Mutational analysis of a minibinder against an Agromyces nuclear transport factor 2 family protein

The target is a nuclear transport factor 2 family protein from Agromyces. Its binding site lies along the edge of a β-sheet and takes in an adjoining turn and a loop near the N-terminus. All structures and binding outcomes described here are computational predictions, and none has been measured.

Target sequence: MNRNSTTSEHPVVAKAMEAMAAHDARSLAALFADLGSVEDENERHIGARAIRRWFAATPPIEHELLREYAFGPEVELVARAHGDYPQSPLSFRYRFTIDGERIRTLRISLL

Starting minibinder, 68 residues: DPNKAYKKLEDGSLIFVEVLSKEVGKDSTIYFLEVEFKGEIKEVAVTMPKDDENFLEHFFEKVLEKVQ

A model of the two together, with the target as the first chain:
Amino acid sequence: MNRNSTTSEHPVVAKAMEAMAAHDARSLAALFADLGSVEDENERHIGARAIRRWFAATPPIEHELLREYAFGPEVELVARAHGDYPQSPLSFRYRFTIDGERIRTLRISLL
Amino acid sequence: DPNKAYKKLEDGSLIFVEVLSKEVGKDSTIYFLEVEFKGEIKEVAVTMPKDDENFLEHFFEKVLEKVQ
Repeated sequence: MNRNSTTSEHPVVAKAMEAMAAHDARSLAALFADLGSVEDENERHIGARAIRRWFAATPPIEHELLREYAFGPEVELVARAHGDYPQSPLSFRYRFTIDGERIRTLRISLL
Repeated sequence: DPNKAYKKLEDGSLIFVEVLSKEVGKDSTIYFLEVEFKGEIKEVAVTMPKDDENFLEHFFEKVLEKVQ
């Protein structure tokens, strides 16, 4: 039972983490606002089609939530990512800017 | 809500914060807060620098110092 729970206290972020755990690029992209974006590895992916393409190219990853902070529209997660890659596990920071019921931006950085 | 914040700890417990007011200065902002943690409510103030790329982490570090 080493799978990371998607227990974010923020409902939109919780849905995003569930979509990532299911490796469901369509569900993940659907949570973003129009022209919402993901920044990962210094590349920005804008809009649902680009976000789907980006995530589908990512290997399946299981997250262990380590820390969660929120202030207004900003939510930050630190999670240990377990996957089939040589450096696994790595810790990542996920920074969400929320706009209503949608994600405006998600920035991912390696810790 | 732009005036509300929280931190979720590893044990699942939550720190809830409400910003009551703030004093914006040239180089820093003083946040006057109501903090609820472990069933206790305290009013504290924390000072944050103008440019802090890790604002949330440092903000909650200062909050924890005041309520532990």

The binder's first strand pairs with the target's sheet, with binder K4, Y6 and K8 forming backbone hydrogen bonds to target G72, A70 and E68, respectively. Side chains from the binder's strands and helix gather around target Y69 and F71. Each mutant is built on and compared with the working design, the best sequence up to that point.

D1S changes the binder's first residue, which only grazes target G72. Predicted affinity is essentially unchanged, and D1 stays. Serine makes the same marginal contact, suggesting that this side chain contributes little.

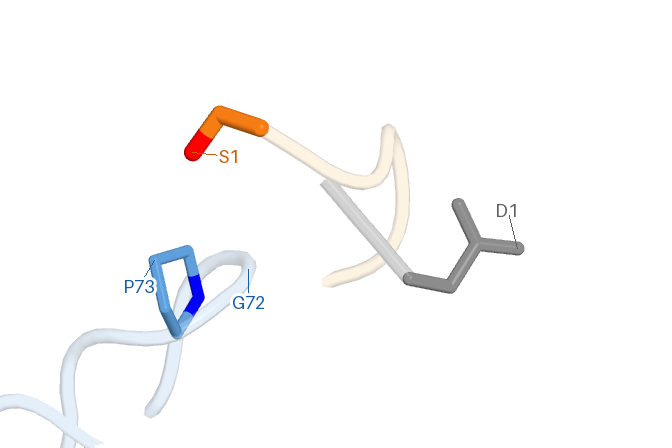
D1S near target G72 and P73, with the old binder overlaid on the new pose, the old side chain gray, the new one orange and target residues blue. In every panel, a dashed line is a polar contact in that particular model; only those that persist from model to model count as bonds in the text.

F60H replaces a helix phenylalanine that rests against target Y69. Predicted affinity rises, and the mutant becomes the working design. Histidine keeps the Y69 contact and adds a hydrogen bond to the backbone of target A70, while binder L56 gains contact with target E74 and V75. A polar ring probably suits this spot because it can both cover the tyrosine and satisfy a backbone group at the sheet edge.

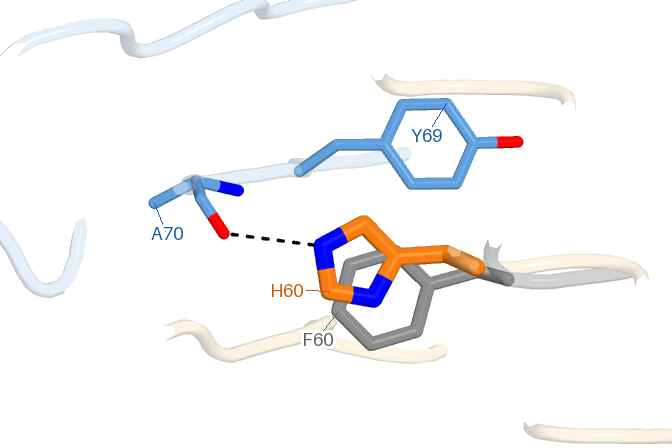
F60H with target Y69 and A70.

P2D/A45E alters a loop proline that brushes target F71 and G72, and a fourth-strand alanine with no persistent target contact. Predicted binding is stronger, and both mutations are carried forward. D2 only skims target F71, G72 and P73, and E45 stays off the interface. The contacts do not explain the gain, and neither mutation can be credited alone.

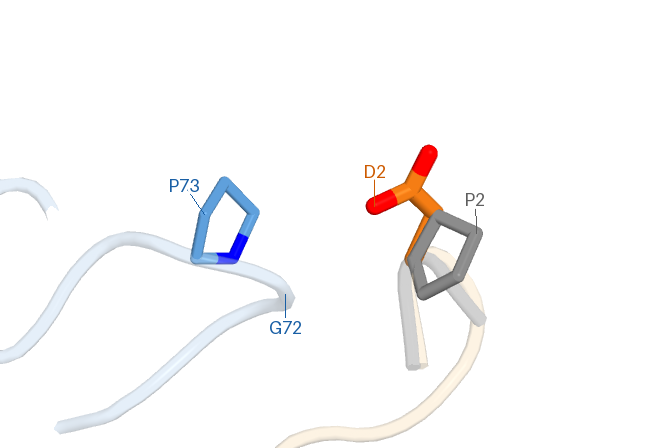
P2D with target G72 and P73.

D2S exchanges the new aspartate, at the fringe of target F71 to P73, for serine. Predicted affinity holds level, so D2 remains. Serine lightly contacts F71 and G72, and a negative charge here appears dispensable.

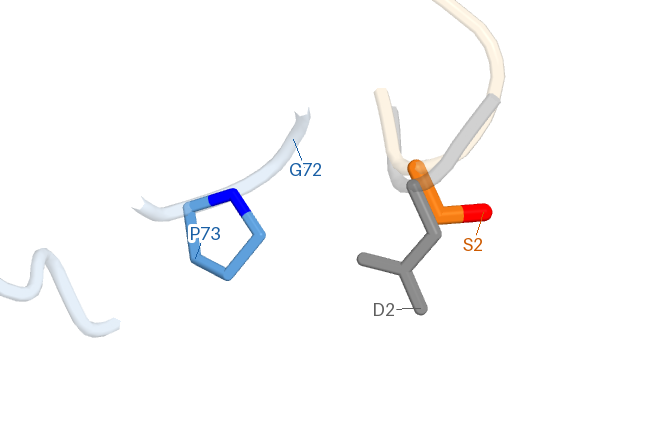
D2S with target G72 and P73.

L14F/L56I changes a second-strand leucine that contacts target E9 and a helix leucine that lies against target Y69, F71 and E74 to E76. Predicted affinity falls sharply. F14 still meets E9, but I56 loses V75 and E76. Binder Y6 and K8 also lose their hydrogen bonds to the target's N-terminal loop. The larger ring may displace that loop, or the β-branched isoleucine may fit poorly, but the two effects cannot be separated.

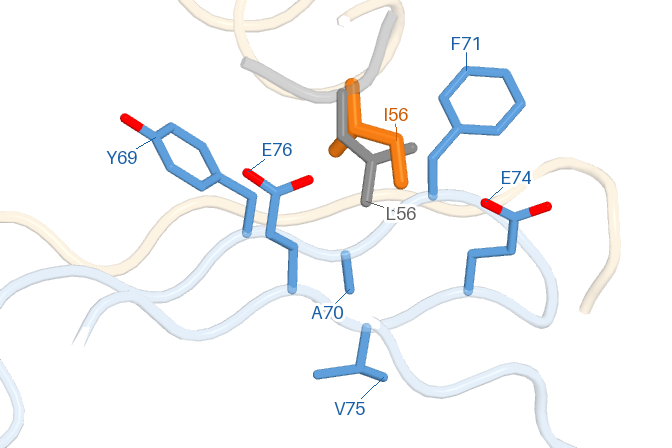
L56I with target Y69, F71 and E74 to E76.

K8E/L9K alters neighbors in the first strand. Binder K8 forms a salt bridge with target E9 and a hydrogen bond to the backbone of target T7, while binder L9 has only glancing contact with target L66. Predicted binding is far weaker, and the mutant cannot be placed reliably on the target. Repulsion between the new glutamate and target E9 is a plausible cause, although L9K may contribute.

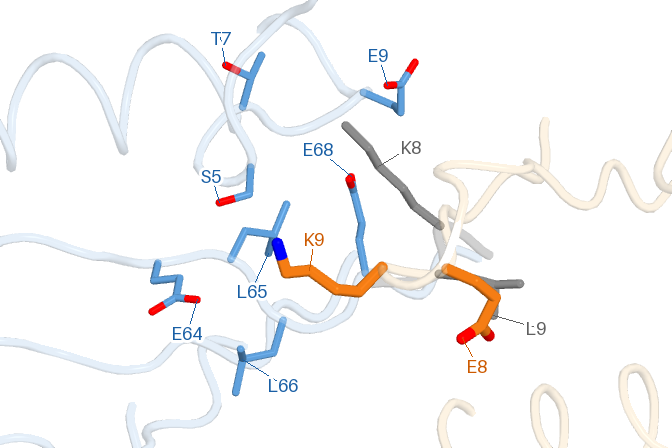
K8E/L9K overlaid on the earlier pose, with target T7, E9, L66 and E68.

D2I/Y6V changes the peripheral aspartate and a first-strand tyrosine. Binder Y6 lies against target E9, E68 and A70 and hydrogen bonds to E68 and the backbone of target H10. Predicted affinity drops steeply, and no dependable binding mode emerges. Since position 2 tolerates serine, loss of the tyrosine's ring and hydroxyl is the likelier cause, though it is not isolated.

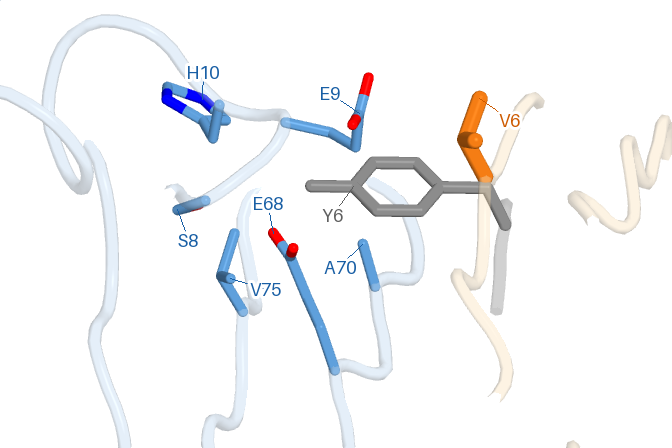
Y6V overlaid on the earlier pose, with target E9, H10, E68 and A70.

D1N/L56M replaces the terminal aspartate near target G72 and the helix leucine that spans target Y69, F71 and E74 to E76. Predicted binding weakens. N1 remains marginal, and M56 keeps all the leucine's partners and adds target A70, so lost contacts are not the explanation. The more flexible methionine may cost more to hold in place, if D1N is as neutral as D1S.

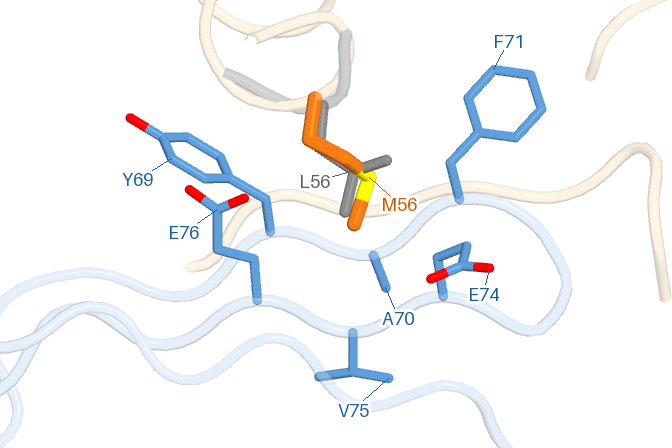
L56M with target Y69 to F71 and E74 to E76.

F55I substitutes a helix phenylalanine that sits against target F71. Predicted affinity falls. Isoleucine makes no lasting target contact, probably because it lacks the reach of the aromatic ring.

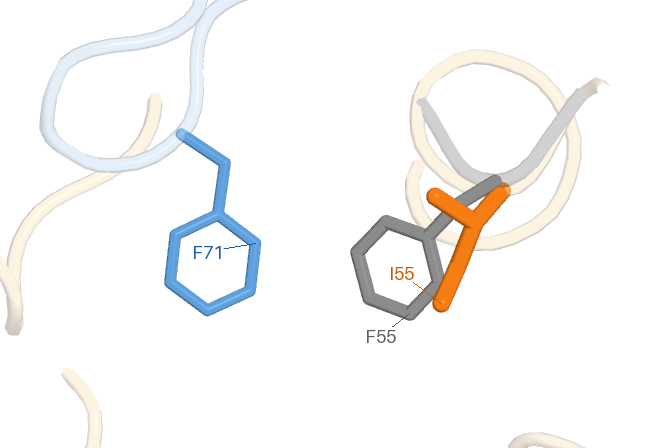
F55I with target F71.

Y6E/Y31A replaces the tyrosine that links the target's N-terminal loop and edge strand, along with a third-strand tyrosine that touches target F71. Predicted binding is much weaker, and the modelled complex is too uncertain to assign contacts. Glutamate at binder position 6 would remove the ring and bring negative charge near target E9 and E68, which likely matters, although the share due to Y31A is unknown.

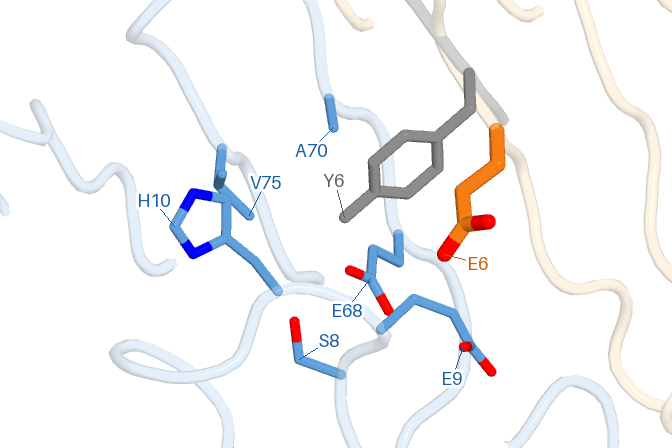
Y6E with target E9, H10, E68 and A70.

F55V puts valine in place of the helix phenylalanine next to target F71. The result is weaker predicted binding. Like isoleucine, valine fails to keep contact with the target, supporting the inference that short, β-branched side chains cannot bridge this gap.

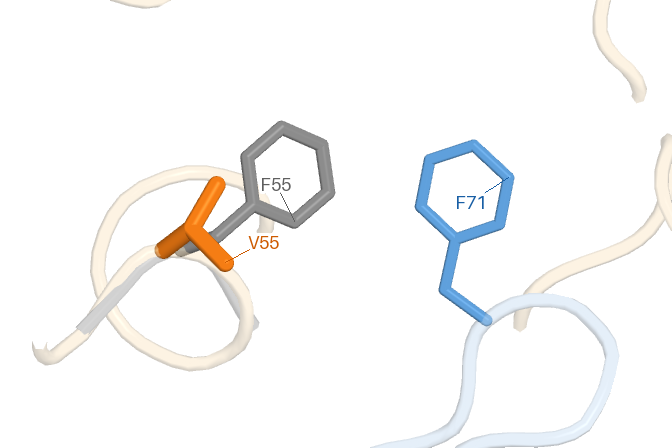
F55V with target F71.

V19F enlarges a second-strand valine that also contacts target F71. Predicted affinity falls a long way, and the binder has no well-defined position on the target. The space around F71 is probably too tight for another ring at this position.

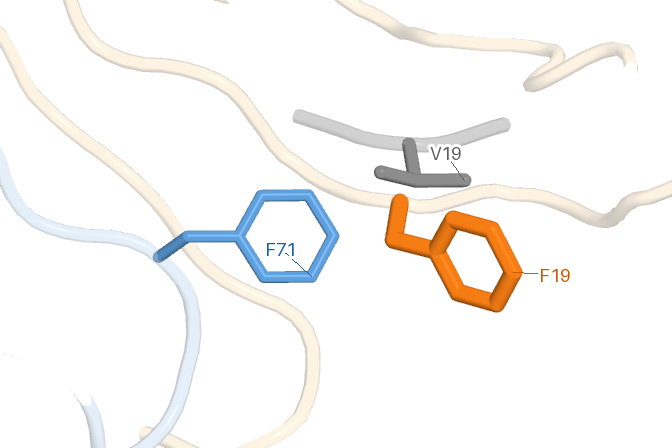
V19F with target F71.

Y6H introduces a smaller ring where tyrosine hydrogen bonds to target E68 and the H10 backbone. Predicted affinity declines. Histidine retains the contacts with target E9, E68 and A70, including the E68 hydrogen bond, but loses the bond to H10, and binder K8 no longer lies closely against E9. Tyrosine's length and hydroxyl seem to help secure the target's N-terminal loop.

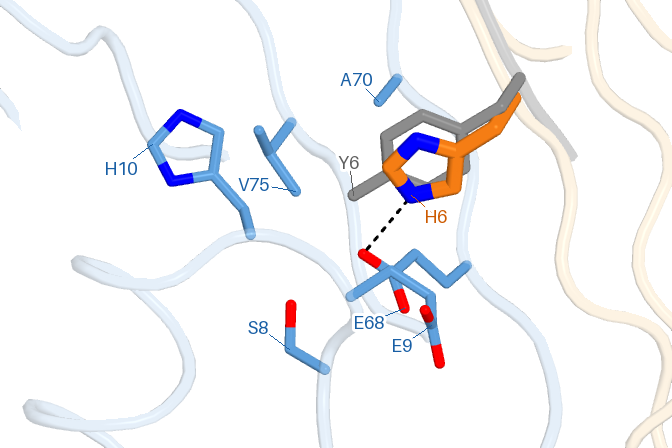
Y6H with target E9, H10, E68 and A70.

K7A shortens a first-strand lysine that rests on target Y69. Predicted affinity rises sharply, and the mutation joins the working design. Alanine still contacts Y69, and binder E10, in the following loop, now lies against target R67 and forms a salt bridge with it. Removing a long, positive side chain may relieve crowding at Y69 or repulsion near R67.

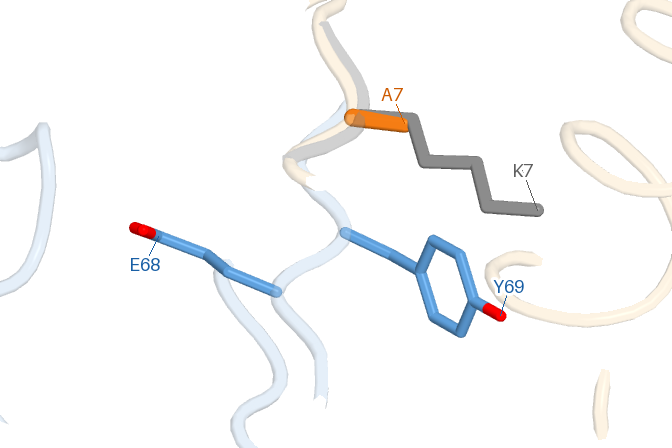
K7A with target E68 and Y69.

E10D/V19Y shortens the glutamate that contacts target L66 and R67 and enlarges the valine beside target F71. Predicted binding is far weaker. D10 keeps the salt bridge but loses L66, and Y19 still touches F71. Given the V19F result, crowding at position 19 is a likely cause, with a possible contribution from the shorter acid.

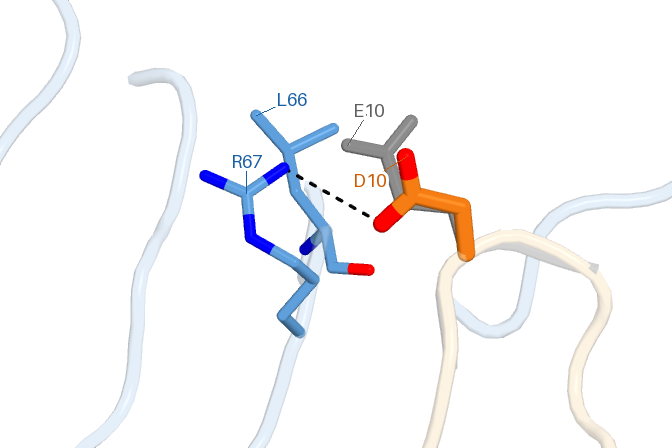
E10D with target L66 and R67.

Y31I replaces the third-strand tyrosine that borders target F71. Predicted affinity is about the same, and Y31 is retained. Isoleucine has no stable target contact. Binder E10 trades its R67 salt bridge for a backbone hydrogen bond with target L66, and binder E53 loses its hydrogen bond to target R95. The lost interactions appear minor or replaceable, so the salt bridge alone may not explain the K7A gain.

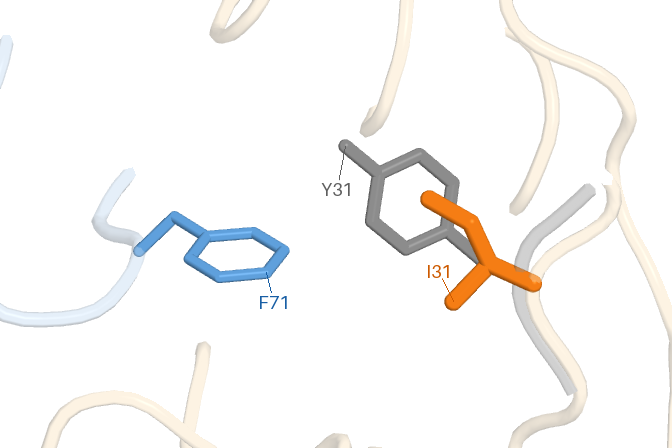
Y31I with target F71.

D2I/A5W changes the loop aspartate near the target's turn and a first-strand alanine in contact with target F71. A large fall in predicted affinity follows. I2 only grazes target G72 and W5 still meets F71, but binder K4 loses its backbone bond to G72, binder V19 loses F71, and binder L56 loses target E76. The bulky tryptophan probably wedges this end of the strand pairing open.

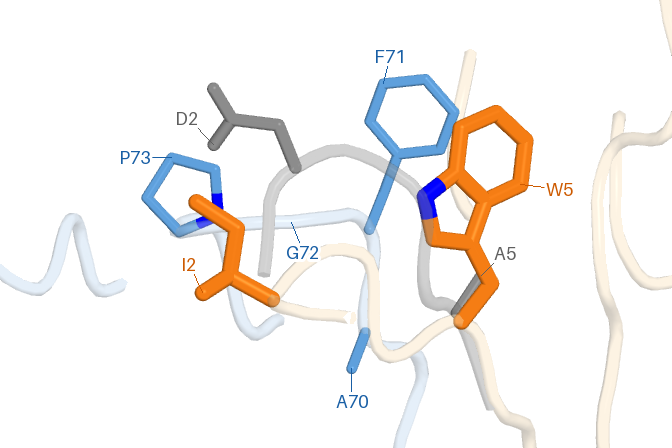
D2I/A5W with target A70 to P73.

A5V makes a smaller addition to the same alanine next to target F71. Predicted binding is weaker. Valine keeps the F71 contact, while binder E10 sits less closely against target R67 and gains a backbone bond with target L66. Even modest extra bulk may shift the strand along the interface.

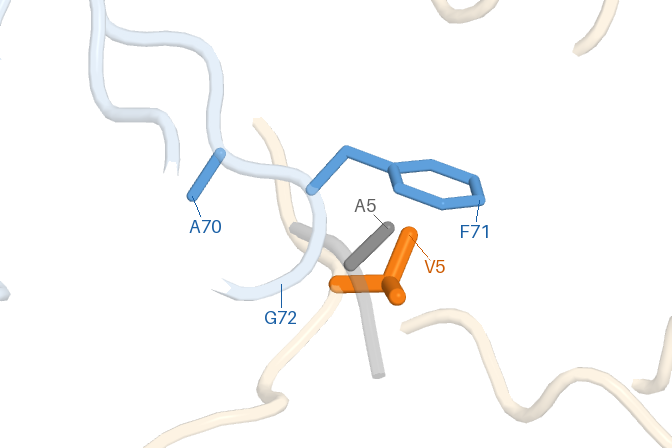
A5V with target A70, F71 and G72.

A5I/V19N alters the alanine and valine that both adjoin target F71. Predicted affinity falls. I5 maintains the contact, N19 does not, and binder E10 exchanges its R67 interactions for the backbone bond with target L66. Added bulk at position 5 and loss of a nonpolar contact at position 19 could each contribute.

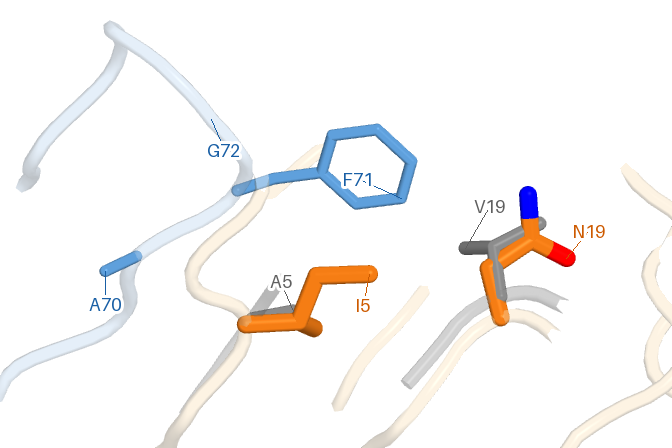
A5I/V19N with target A70, F71 and G72.

The best design overall carries P2D/K7A/A45E/F60H. Its predicted binding is far stronger than that of the starting design, and its interface is modelled with confidence.

Final sequence: DDNKAYAKLEDGSLIFVEVLSKEVGKDSTIYFLEVEFKGEIKEVEVTMPKDDENFLEHFHEKVLEKVQ

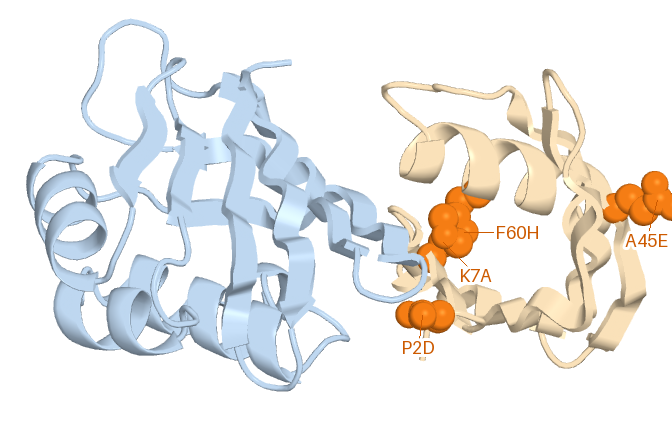
The final complex, with the target pale blue, the binder pale orange and side chains that differ from the start shown as orange spheres.

The predictions favor a binder that extends the target's sheet through backbone bonds at binder positions 4, 6 and 8 and closely surrounds target Y69 and F71. Along that strand they favor tyrosine at 6 to reach the target's N-terminal loop, alanine over lysine at 7, and probably lysine at 8 opposite target E9. Around the target's aromatic pair they favor small nonpolar residues at binder positions 5 and 19 (alanine and valine), phenylalanine at 55, probably leucine at 56, and histidine at 60 to bond with the target A70 backbone. Glutamate at binder position 10 complements target R67, although its salt bridge appears replaceable, and binder positions 1, 2 and 31 tolerate some change. The changes to avoid are added bulk at 5 or 19, shorter side chains at 6 or 55 and, on the evidence of double mutants, acidic residues at 6 or 8 facing target E9 and E68.